Fitting a nanobody to a Corynebacterium sugar transporter subunit

The nanobody studied here covers a mixed surface on PTS sugar transporter subunit IIA from Corynebacterium. A short helix and a methionine-bearing loop form a hydrophobic patch, and beside it run strands with nonpolar and polar side chains, edged by an arginine and a lysine. All structures and outcomes below are computed by a structural model, so they are plausible but untested.

Target sequence: MIIHAPLSGTVTPLAQVPDPVFSAGMVGDGMAVTPPDDAETLHVVAPVSGRLVQVMPHAFAILTPEGPGILVHVGLDTVELEGRGFATHKAKGDQVAAGEEVITVTAGVVREAELSLVCPVVVMDAAGTAIARRADADAAIDSGELLFELS

Starting nanobody: QVQLQESGGGLVQAGDSLRLSCAASGRTSGNLLFGWFRQAPGKEREFVAASNGVELFADSVKGRFTISRNNAKNTVYLQMNSLKPEDTAVYYCVAAETFTTDDGRPIYGKSYWGQGTQVTVSS

Predicted structure:
């Protein structure tokens, strides 16, 4: 099962995310995408088809038909903004296809708060679902391209 | 708010064992996932151990360290066996607060850090 990049930017290995909880894999294994420094608006799309089991201004989770849940977390510590700079376009319970926009971000709001815009994409699975393939670290990636593949 | 207090550090000889404790206090409405990090003098903080449904360990401590929890005391432990001088560091407890979705899947919210406890292993 292919997990697609939810936004364009630079592939960031999870271990290099500047948040030790994500980088240690405590939430789950995965990859991240770092948007360009000069991006004004981020369009965060579903990385996989499935059902939205949670939507928050700064994060959403998709339950795939195969069973793994996928968390997209937009920025780091961005829960602290209480929705400022974020617009949601889907609701909990919605079915989404890969590539459908879920969250729009006004990047300047996040940067003015001095928070990171790195976006972890992690597999929420207590069994530790294996990742068979990963996009190359530091490569440019477009929204919808392969970020990682589950076994 | 969750507050974390580490204890059990000290000075030991190479080959000895120590058990670190991390007591969590305060209120949480979600689950807490616990982990341990350490920072040696002049080095960056590094991951040691955590649990998120499976136990995760840094390669340098695999087979020597174990992690456990006493839910009744809201306390997590790091059992450190066969200690080496390179295990010398300040050890930090971390708790990641998660919120459960309707399907039982966690969503990461906020993390909390302890003040640290010193472990010194002499050769």
């Amino acid at each position: 099962m292919i997990i697609h990049a939810p936004l364009s930017g630079t592939v960031t290995p999870l271990a290099q995310v500047p948040d030790p909880v994500f980088s240690a894999g405590m939430v789950g294994d995965g990859m991240a995408v770092t948007p360009p420094d000069d991006a004004e608006t981020l369009h965060v799309v579903a990385p996989v088809s499935g059902r939205l089991v949670q939507v928050m201004p700064h994060a959403f989770a998709i339950l795939t038909p195969e069973g793994p849940g996928i968390l997209v977390h937009v920025g780091l510590d961005t829960v602290e903004l209480e929705g400022r700079g974020f617009a949601t376009h889907k609701a909990k319970g919605d079915q989404v296809a890969a590539g459908e926009e879920v969250i729009t971000v006004t990047a300047g709001v996040v940067r003015e708060a001095e928070l990171s815009l790195v976006c972890p994409v992690v597999v929420m699975d207590a069994a530790g679902t294996a990742i068979a393939r990963r996009a190359d670290a530091d490569a440019a990636i477009d929204s919808g391209e392969l970020l990682f593949e589950l076994s | 708010q969750v507050q974390l207090q580490e204890s059990g550090g000290g000075l030991v000889q190479a080959g000895d064992s120590l058990r670190l404790s991390c007591a969590a206090s305060g209120r949480t409405s979600g689950n807490l996932l616990f982990g341990w990090f350490r920072q040696a003098p002049g080095k960056e903080r590094e991951f040691v151990a955590a649990s998120n449904g499976v136990e995760l360990f840094a390669d340098s401590v695999k087979g020597r360290f174990t992690i456990s929890r006493n839910n009744a005391k809201n306390t997590v432990y790091l059992q450190m066996n066969s200690l080496k001088p390179e295990d010398t560091a300040v050890y930090y407890c971390v708790a990641a607060e998660t919120f459960t979705t309707d399907d039982g899947r966690p969503i990461y919210g906020k993390s909390y850090w302890g003040q640290g406890t010193q472990v010194t292993v002499s050769s």

Residues are numbered sequentially along each chain, without an antibody scheme. At the start, binder framework residues F37, F47 and W113 cover target P20 and A24, while binder A50, N52 and V94 meet target M26. The long CDR3 loop reaches across the strands. Each candidate makes a few swaps in the parent sequence, the best design so far, and is compared with it.

What happens with E55->P, D102->E and D103->E? Binder E55 has no lasting target contact, while D102 and D103 form salt bridges with target K92 and R51, respectively. Predicted binding is essentially unchanged, and the parent sequence stays. Both glutamates keep their bridges, and E103 also reaches target L63. The flexible basic partners probably accommodate either length of acid.

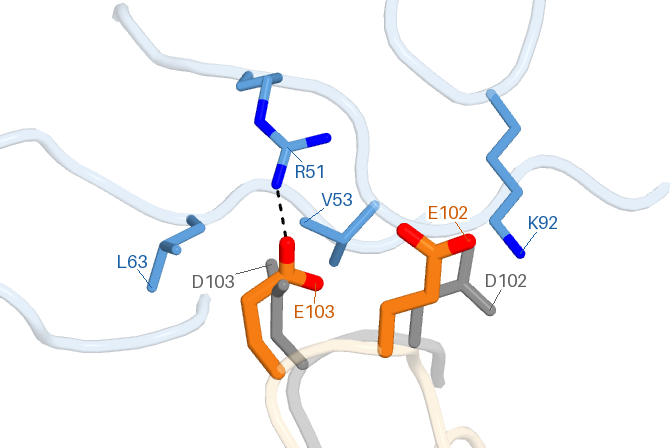
Binder D102->E and D103->E, with old side chains in gray, new ones in orange, and target R51, V53, L63 and K92 in blue. In every panel, a dashed line is a polar contact in that particular model; the text follows the consensus of the predictions, so the two can differ.

How do L33->Q and G35->R fare, given that both original CDR1 residues only graze target M26? This candidate is far less likely to bind, by the model, and is dropped. It has no reliable placement on the target, so its contacts cannot be read. One possibility is that a bulky, charged arginine cannot fit where glycine sits next to the hydrophobic patch, though the glutamine may contribute.

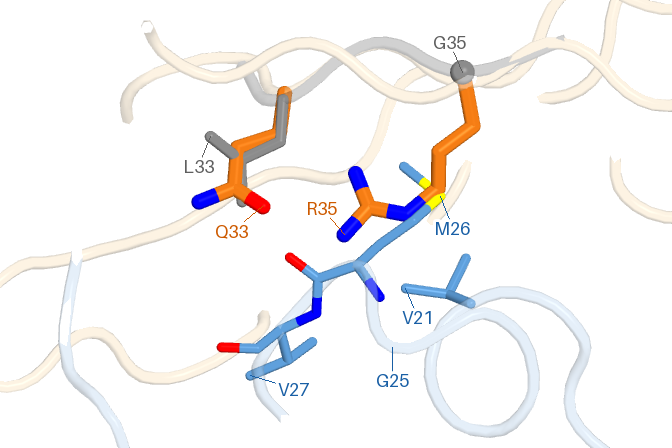
Binder G35->R and L33->Q, overlaid on the parent's pose, with target V21, G25, M26 and V27.

What about F57->Y with R105->L? Binder F57 in CDR2 makes no consistent contact, and R105 in CDR3 hydrogen-bonds to the backbone of target G67 and M124. The candidate is predicted to bind better and becomes the parent sequence. L105 rests against target G69 and M124, while Y57 remains uninvolved. Nonpolar packing may be worth more here than hydrogen bonds that compete with water, although the two swaps are not tested separately.

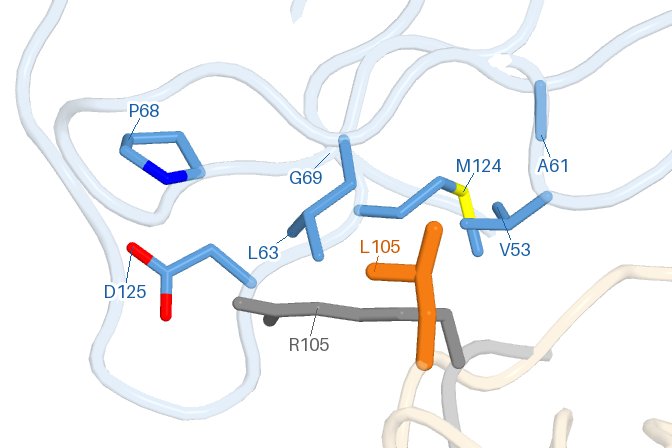
Binder R105->L among target residues including L63, G69, M124 and D125.

Binder F34 lightly brushes target M26, and A50 sits directly against it. What follows from F34->Y and A50->M? Predicted binding is greatly reduced, so neither swap is kept. M50 still meets M26 and Y34 still brushes it, but binder N52 loses its hydrogen bond to the M26 backbone. The longer side chain at position 50 may crowd this target loop.

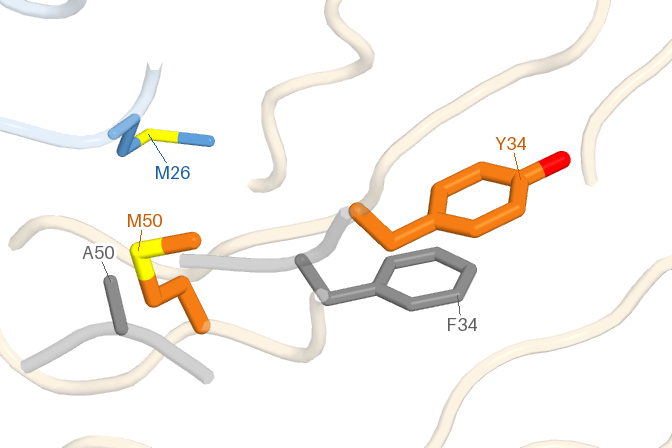
Binder A50->M and F34->Y beside target M26.

In CDR3, P106 skims target M124, and Y108 lies against target F22, V27 and H73. Where do P106->Y and Y108->W leave the design? It scores below the parent sequence and is set aside. Y106 makes only faint contacts. W108 keeps V27, adds target L71 and hydrogen-bonds through its backbone to target H58, but gives up F22 and H73. The larger ring seems a poorer match for this site.

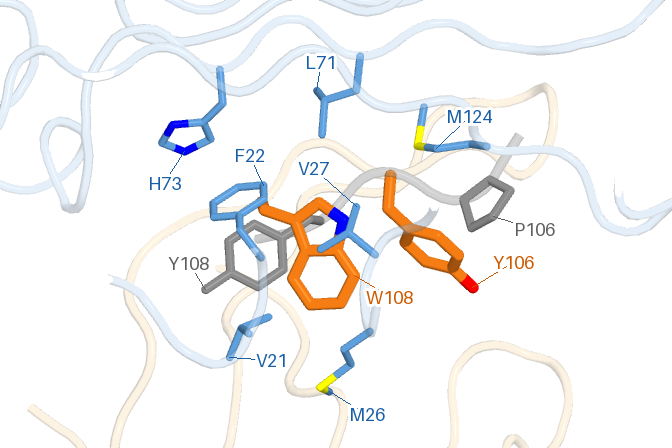
Binder Y108->W and P106->Y with target F22, V27, L71, H73 and M124.

Does anything change with S29->F and I107->V? Binder S29 has no regular partner, whereas I107 touches Q54 and A61 on the target's strands. Predicted binding stays about level, and the parent sequence is retained. V107 holds both contacts and adds target M124, while F29 finds nothing to hold. A slightly smaller branched side chain appears to be tolerated at 107.

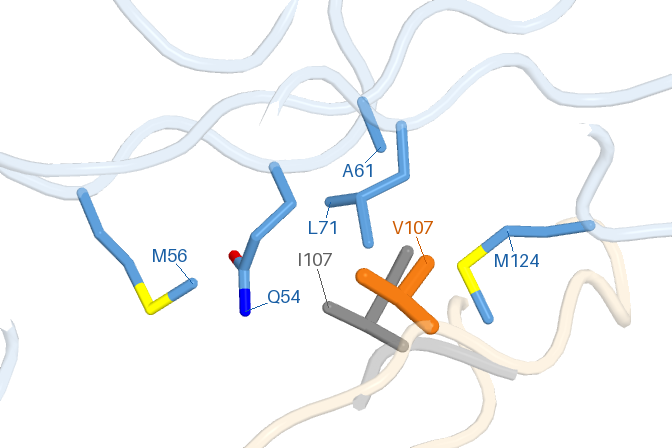
Binder I107->V with target Q54, M56, A61, L71 and M124.

Suppose S29->F comes instead with D102->E, at a position that now only grazes target K92? The candidate scores about the same as the parent sequence and is not adopted. F29 again lacks a partner, and E102 is as marginal as the aspartate, suggesting that little depends on either swap.

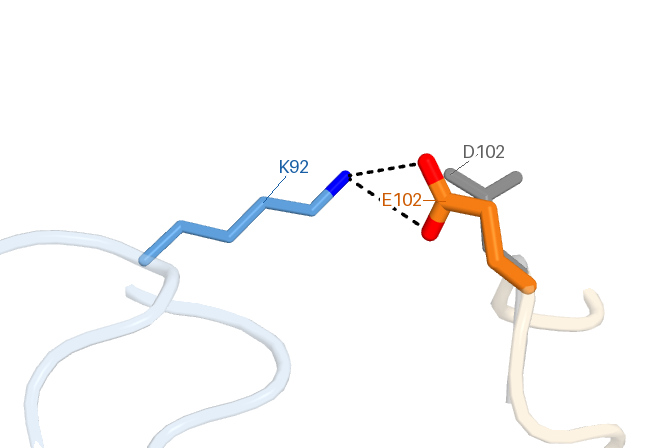
Binder D102->E near target K92.

What do D103->E and S111->D do together? Binder D103 pairs with target R51 and touches V53 and L63, while S111 just reaches target V21. This candidate is predicted to bind more weakly and is discarded. E103 preserves the salt bridge, but D111, now against V21, brings its negative charge close to target D19 and D77. Repulsion there is a plausible cause.

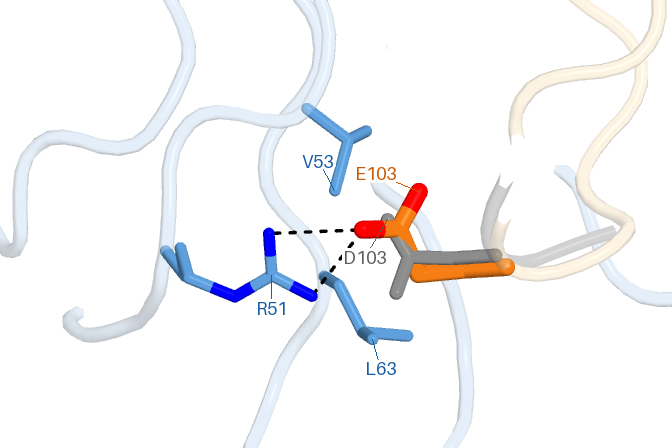
Binder D103->E with target R51, V53 and L63.

And if the uncharged S111->N accompanies I107->V, changing the serine near target V21 and the isoleucine on target Q54 and A61? Predicted binding is reduced, leaving the parent sequence in place. N111 presses against V21, and V107 keeps Q54 but loses A61. Since valine is tolerated in an earlier candidate, suspicion falls on position 111, where size may matter as well as charge.

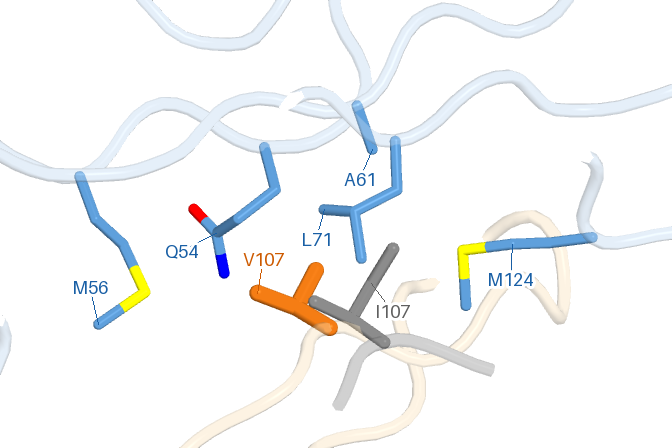
Binder I107->V facing target Q54, M56, A61, L71 and M124.

Binder L33 lies at the fringe of target M26, and K110 has no persistent contact. How does a candidate with L33->I and K110->R compare? It is predicted to bind more tightly, and both swaps enter the parent sequence. I33 remains at the fringe of M26, and R110 makes glancing contact with target V79 and E80. Such small differences do not explain the gain.

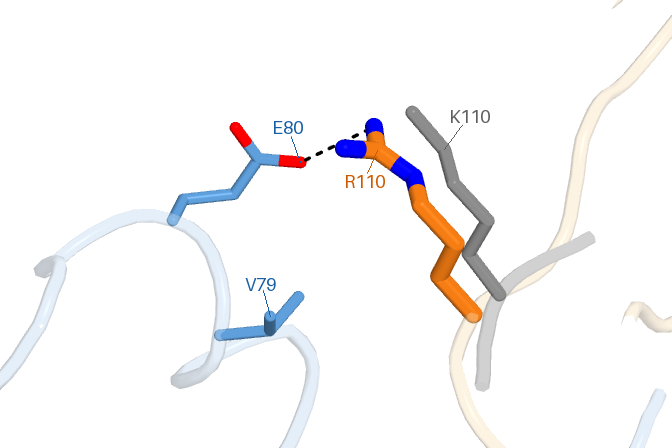
Binder K110->R near target V79 and E80.

What is the effect of L105->K and I107->Q, where the leucine covers target G69 and M124 and the isoleucine meets Q54 and A61? The candidate scores far below the parent sequence and is rejected. The nanobody shifts on the target, leaving K105 without a stable partner and Q107 just within reach of target V79. The bridge from binder D103 to target R51 also disappears. This stretch of CDR3 probably relies on nonpolar side chains to stay seated on the strands.

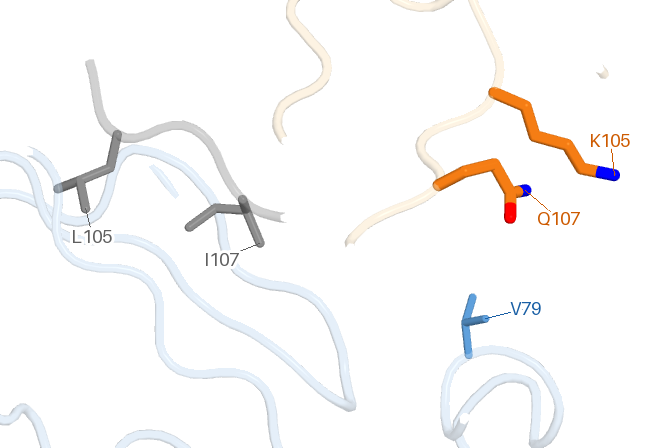
Binder I107->Q and L105->K with target V79, the parent overlaid on the candidate's pose.

How do G53->T, D103->E and I107->V combine? Binder G53 has no settled contact, D103 bridges to target R51 and touches L63, and I107 meets target Q54 and A61. Predicted binding is improved, and all three are carried forward. E103 keeps the bridge and lies along target R51, V53 and L63, V107 adds target M124, and binder R110 settles against target V79. T53 gains no partner. Fuller packing may help, but E103 and V107 each also appear in level and losing candidates, so no single swap can take the credit.

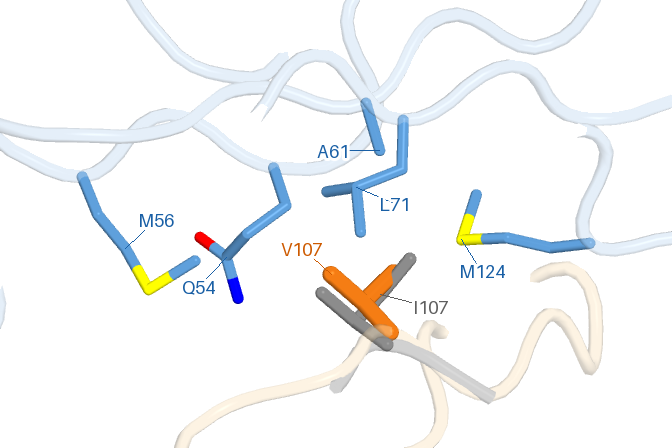
Binder I107->V alongside target Q54, M56, A61, L71 and M124.

Binder A50 touches target M26, T101 touches target V53, and Y108 touches target F22, V27 and H73. What comes of A50->P, T101->I and Y108->F? By the model, this candidate is much less likely to bind, and the parent sequence stands. I101 retains V53, but P50 loses M26 and F108 holds only V27. Proline may distort the backbone at 50, and the missing hydroxyl may alter how the ring sits at 108, though their shares cannot be separated.

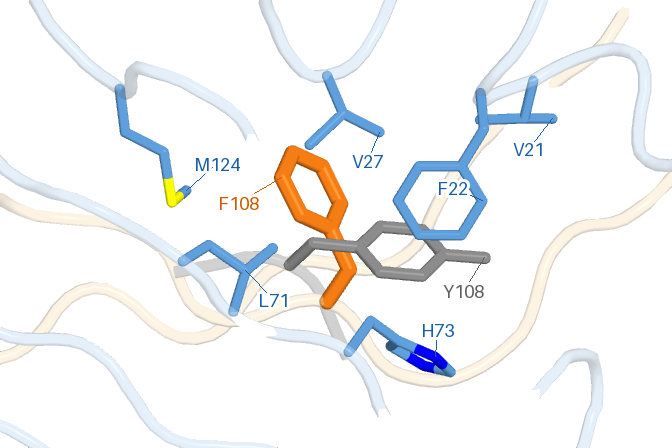
Binder Y108->F with target V21, F22, V27, L71, H73 and M124.

What about A96->V and G109->L in CDR3? The alanine is in faint contact with target V21 and M26, and the glycine with target V79. The candidate scores above the parent sequence and replaces it. V96 now fits against V21 and L109 against target M56. Binder F47 also gains target M26 and W113 gains V21, although V107 loses target A61 and M124. The added nonpolar bulk probably fills spare room at the interface.

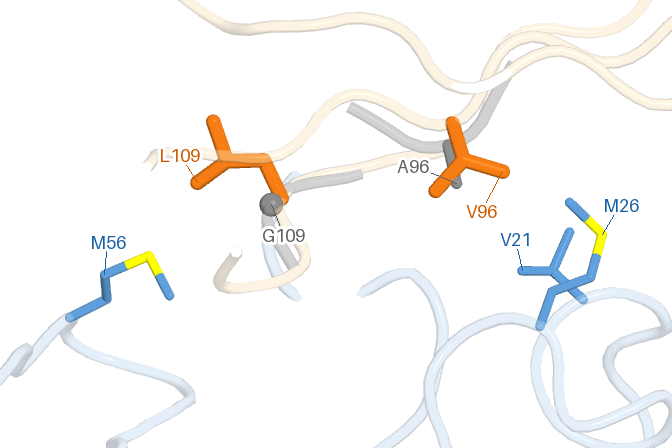
Binder A96->V and G109->L with target V21, M26 and M56.

Neither N31 nor F34 in CDR1 now contacts the target consistently. Do N31->D and F34->M make a difference? Predicted binding is much the same, so the swaps are left out. Neither new residue engages the target, which fits the outcome, though binder L109 loses target M56 at no evident cost.

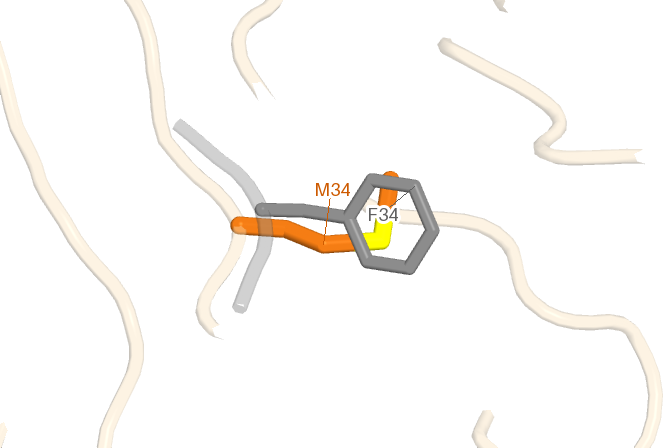
Binder F34->M, with no target residue near enough to draw.

How does the design respond to Y108->F and S111->Y, with the original tyrosine against target F22, V27 and H73 and the serine skirting target V21? It is predicted to bind worse, and the parent sequence is kept. F108 retains those partners and adds target L71 and M124, while Y111 hydrogen-bonds to target D19 and D77 and touches V21. Elsewhere, however, binder V96, E103 and L109 lose target V21, V53 and M56, respectively. A large residue at 111 may win local contacts at the expense of the wider fit, though the swap at 108 could also be responsible.

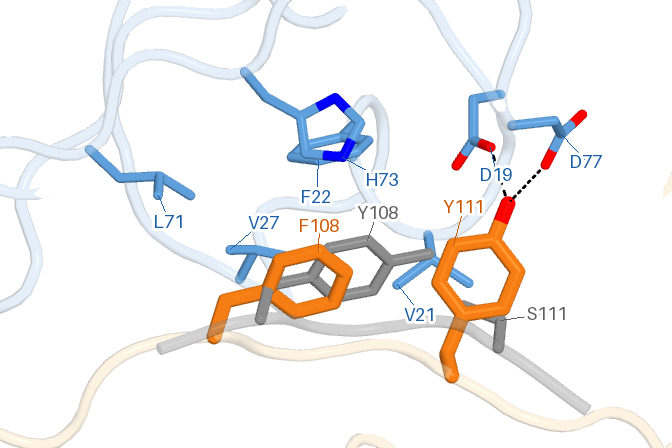
Binder Y108->F and S111->Y with target D19, V21, F22, V27, L71, H73 and D77.

The best design overall carries L33->I, G53->T, F57->Y, A96->V, D103->E, R105->L, I107->V, G109->L and K110->R. It is predicted to bind far better than the starting nanobody, and its interface is modelled with confidence.

Final nanobody: QVQLQESGGGLVQAGDSLRLSCAASGRTSGNLIFGWFRQAPGKEREFVAASNTVELYADSVKGRFTISRNNAKNTVYLQMNSLKPEDTAVYYCVAVETFTTDEGLPVYLRSYWGQGTQVTVSS

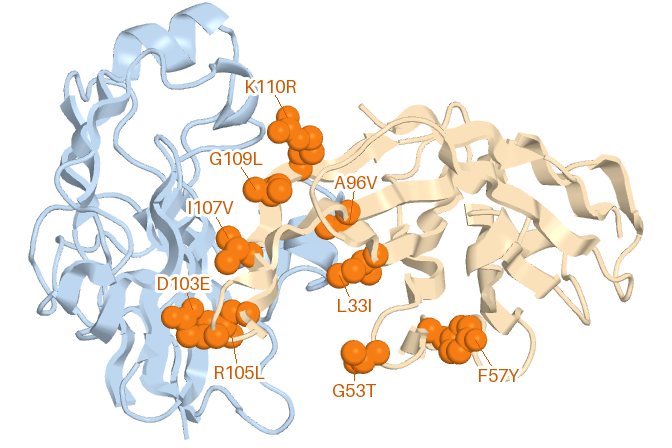
The whole final complex, with the target in pale blue, the binder in pale orange and side chains that differ from the start as orange spheres.

For this target, the predictions favor a close nonpolar cover over P20, V21, A24 and M26, supplied by the binder's aromatic F37, F47 and W113, its small A50, and V94 and V96. Across the strands, they favor an acid at binder 103 to pair with target R51, and aliphatic side chains nearby: leucine at 105 against target L63, G69 and M124, valine or isoleucine at 107 against Q54, and leucine at 109 against M56. Binder T101 and P106 extend the cover to target V53 and D125. Tyrosine is preferred at binder 108, against target F22, V27 and H73, and serine at 111.

Because the swaps come in groups, the cautions are inferences. The predictions argue against a large charged residue at binder 35, methionine or proline at 50, polar residues at both 105 and 107, other aromatic rings at 108, and added bulk or negative charge at 111 beside target D19 and D77.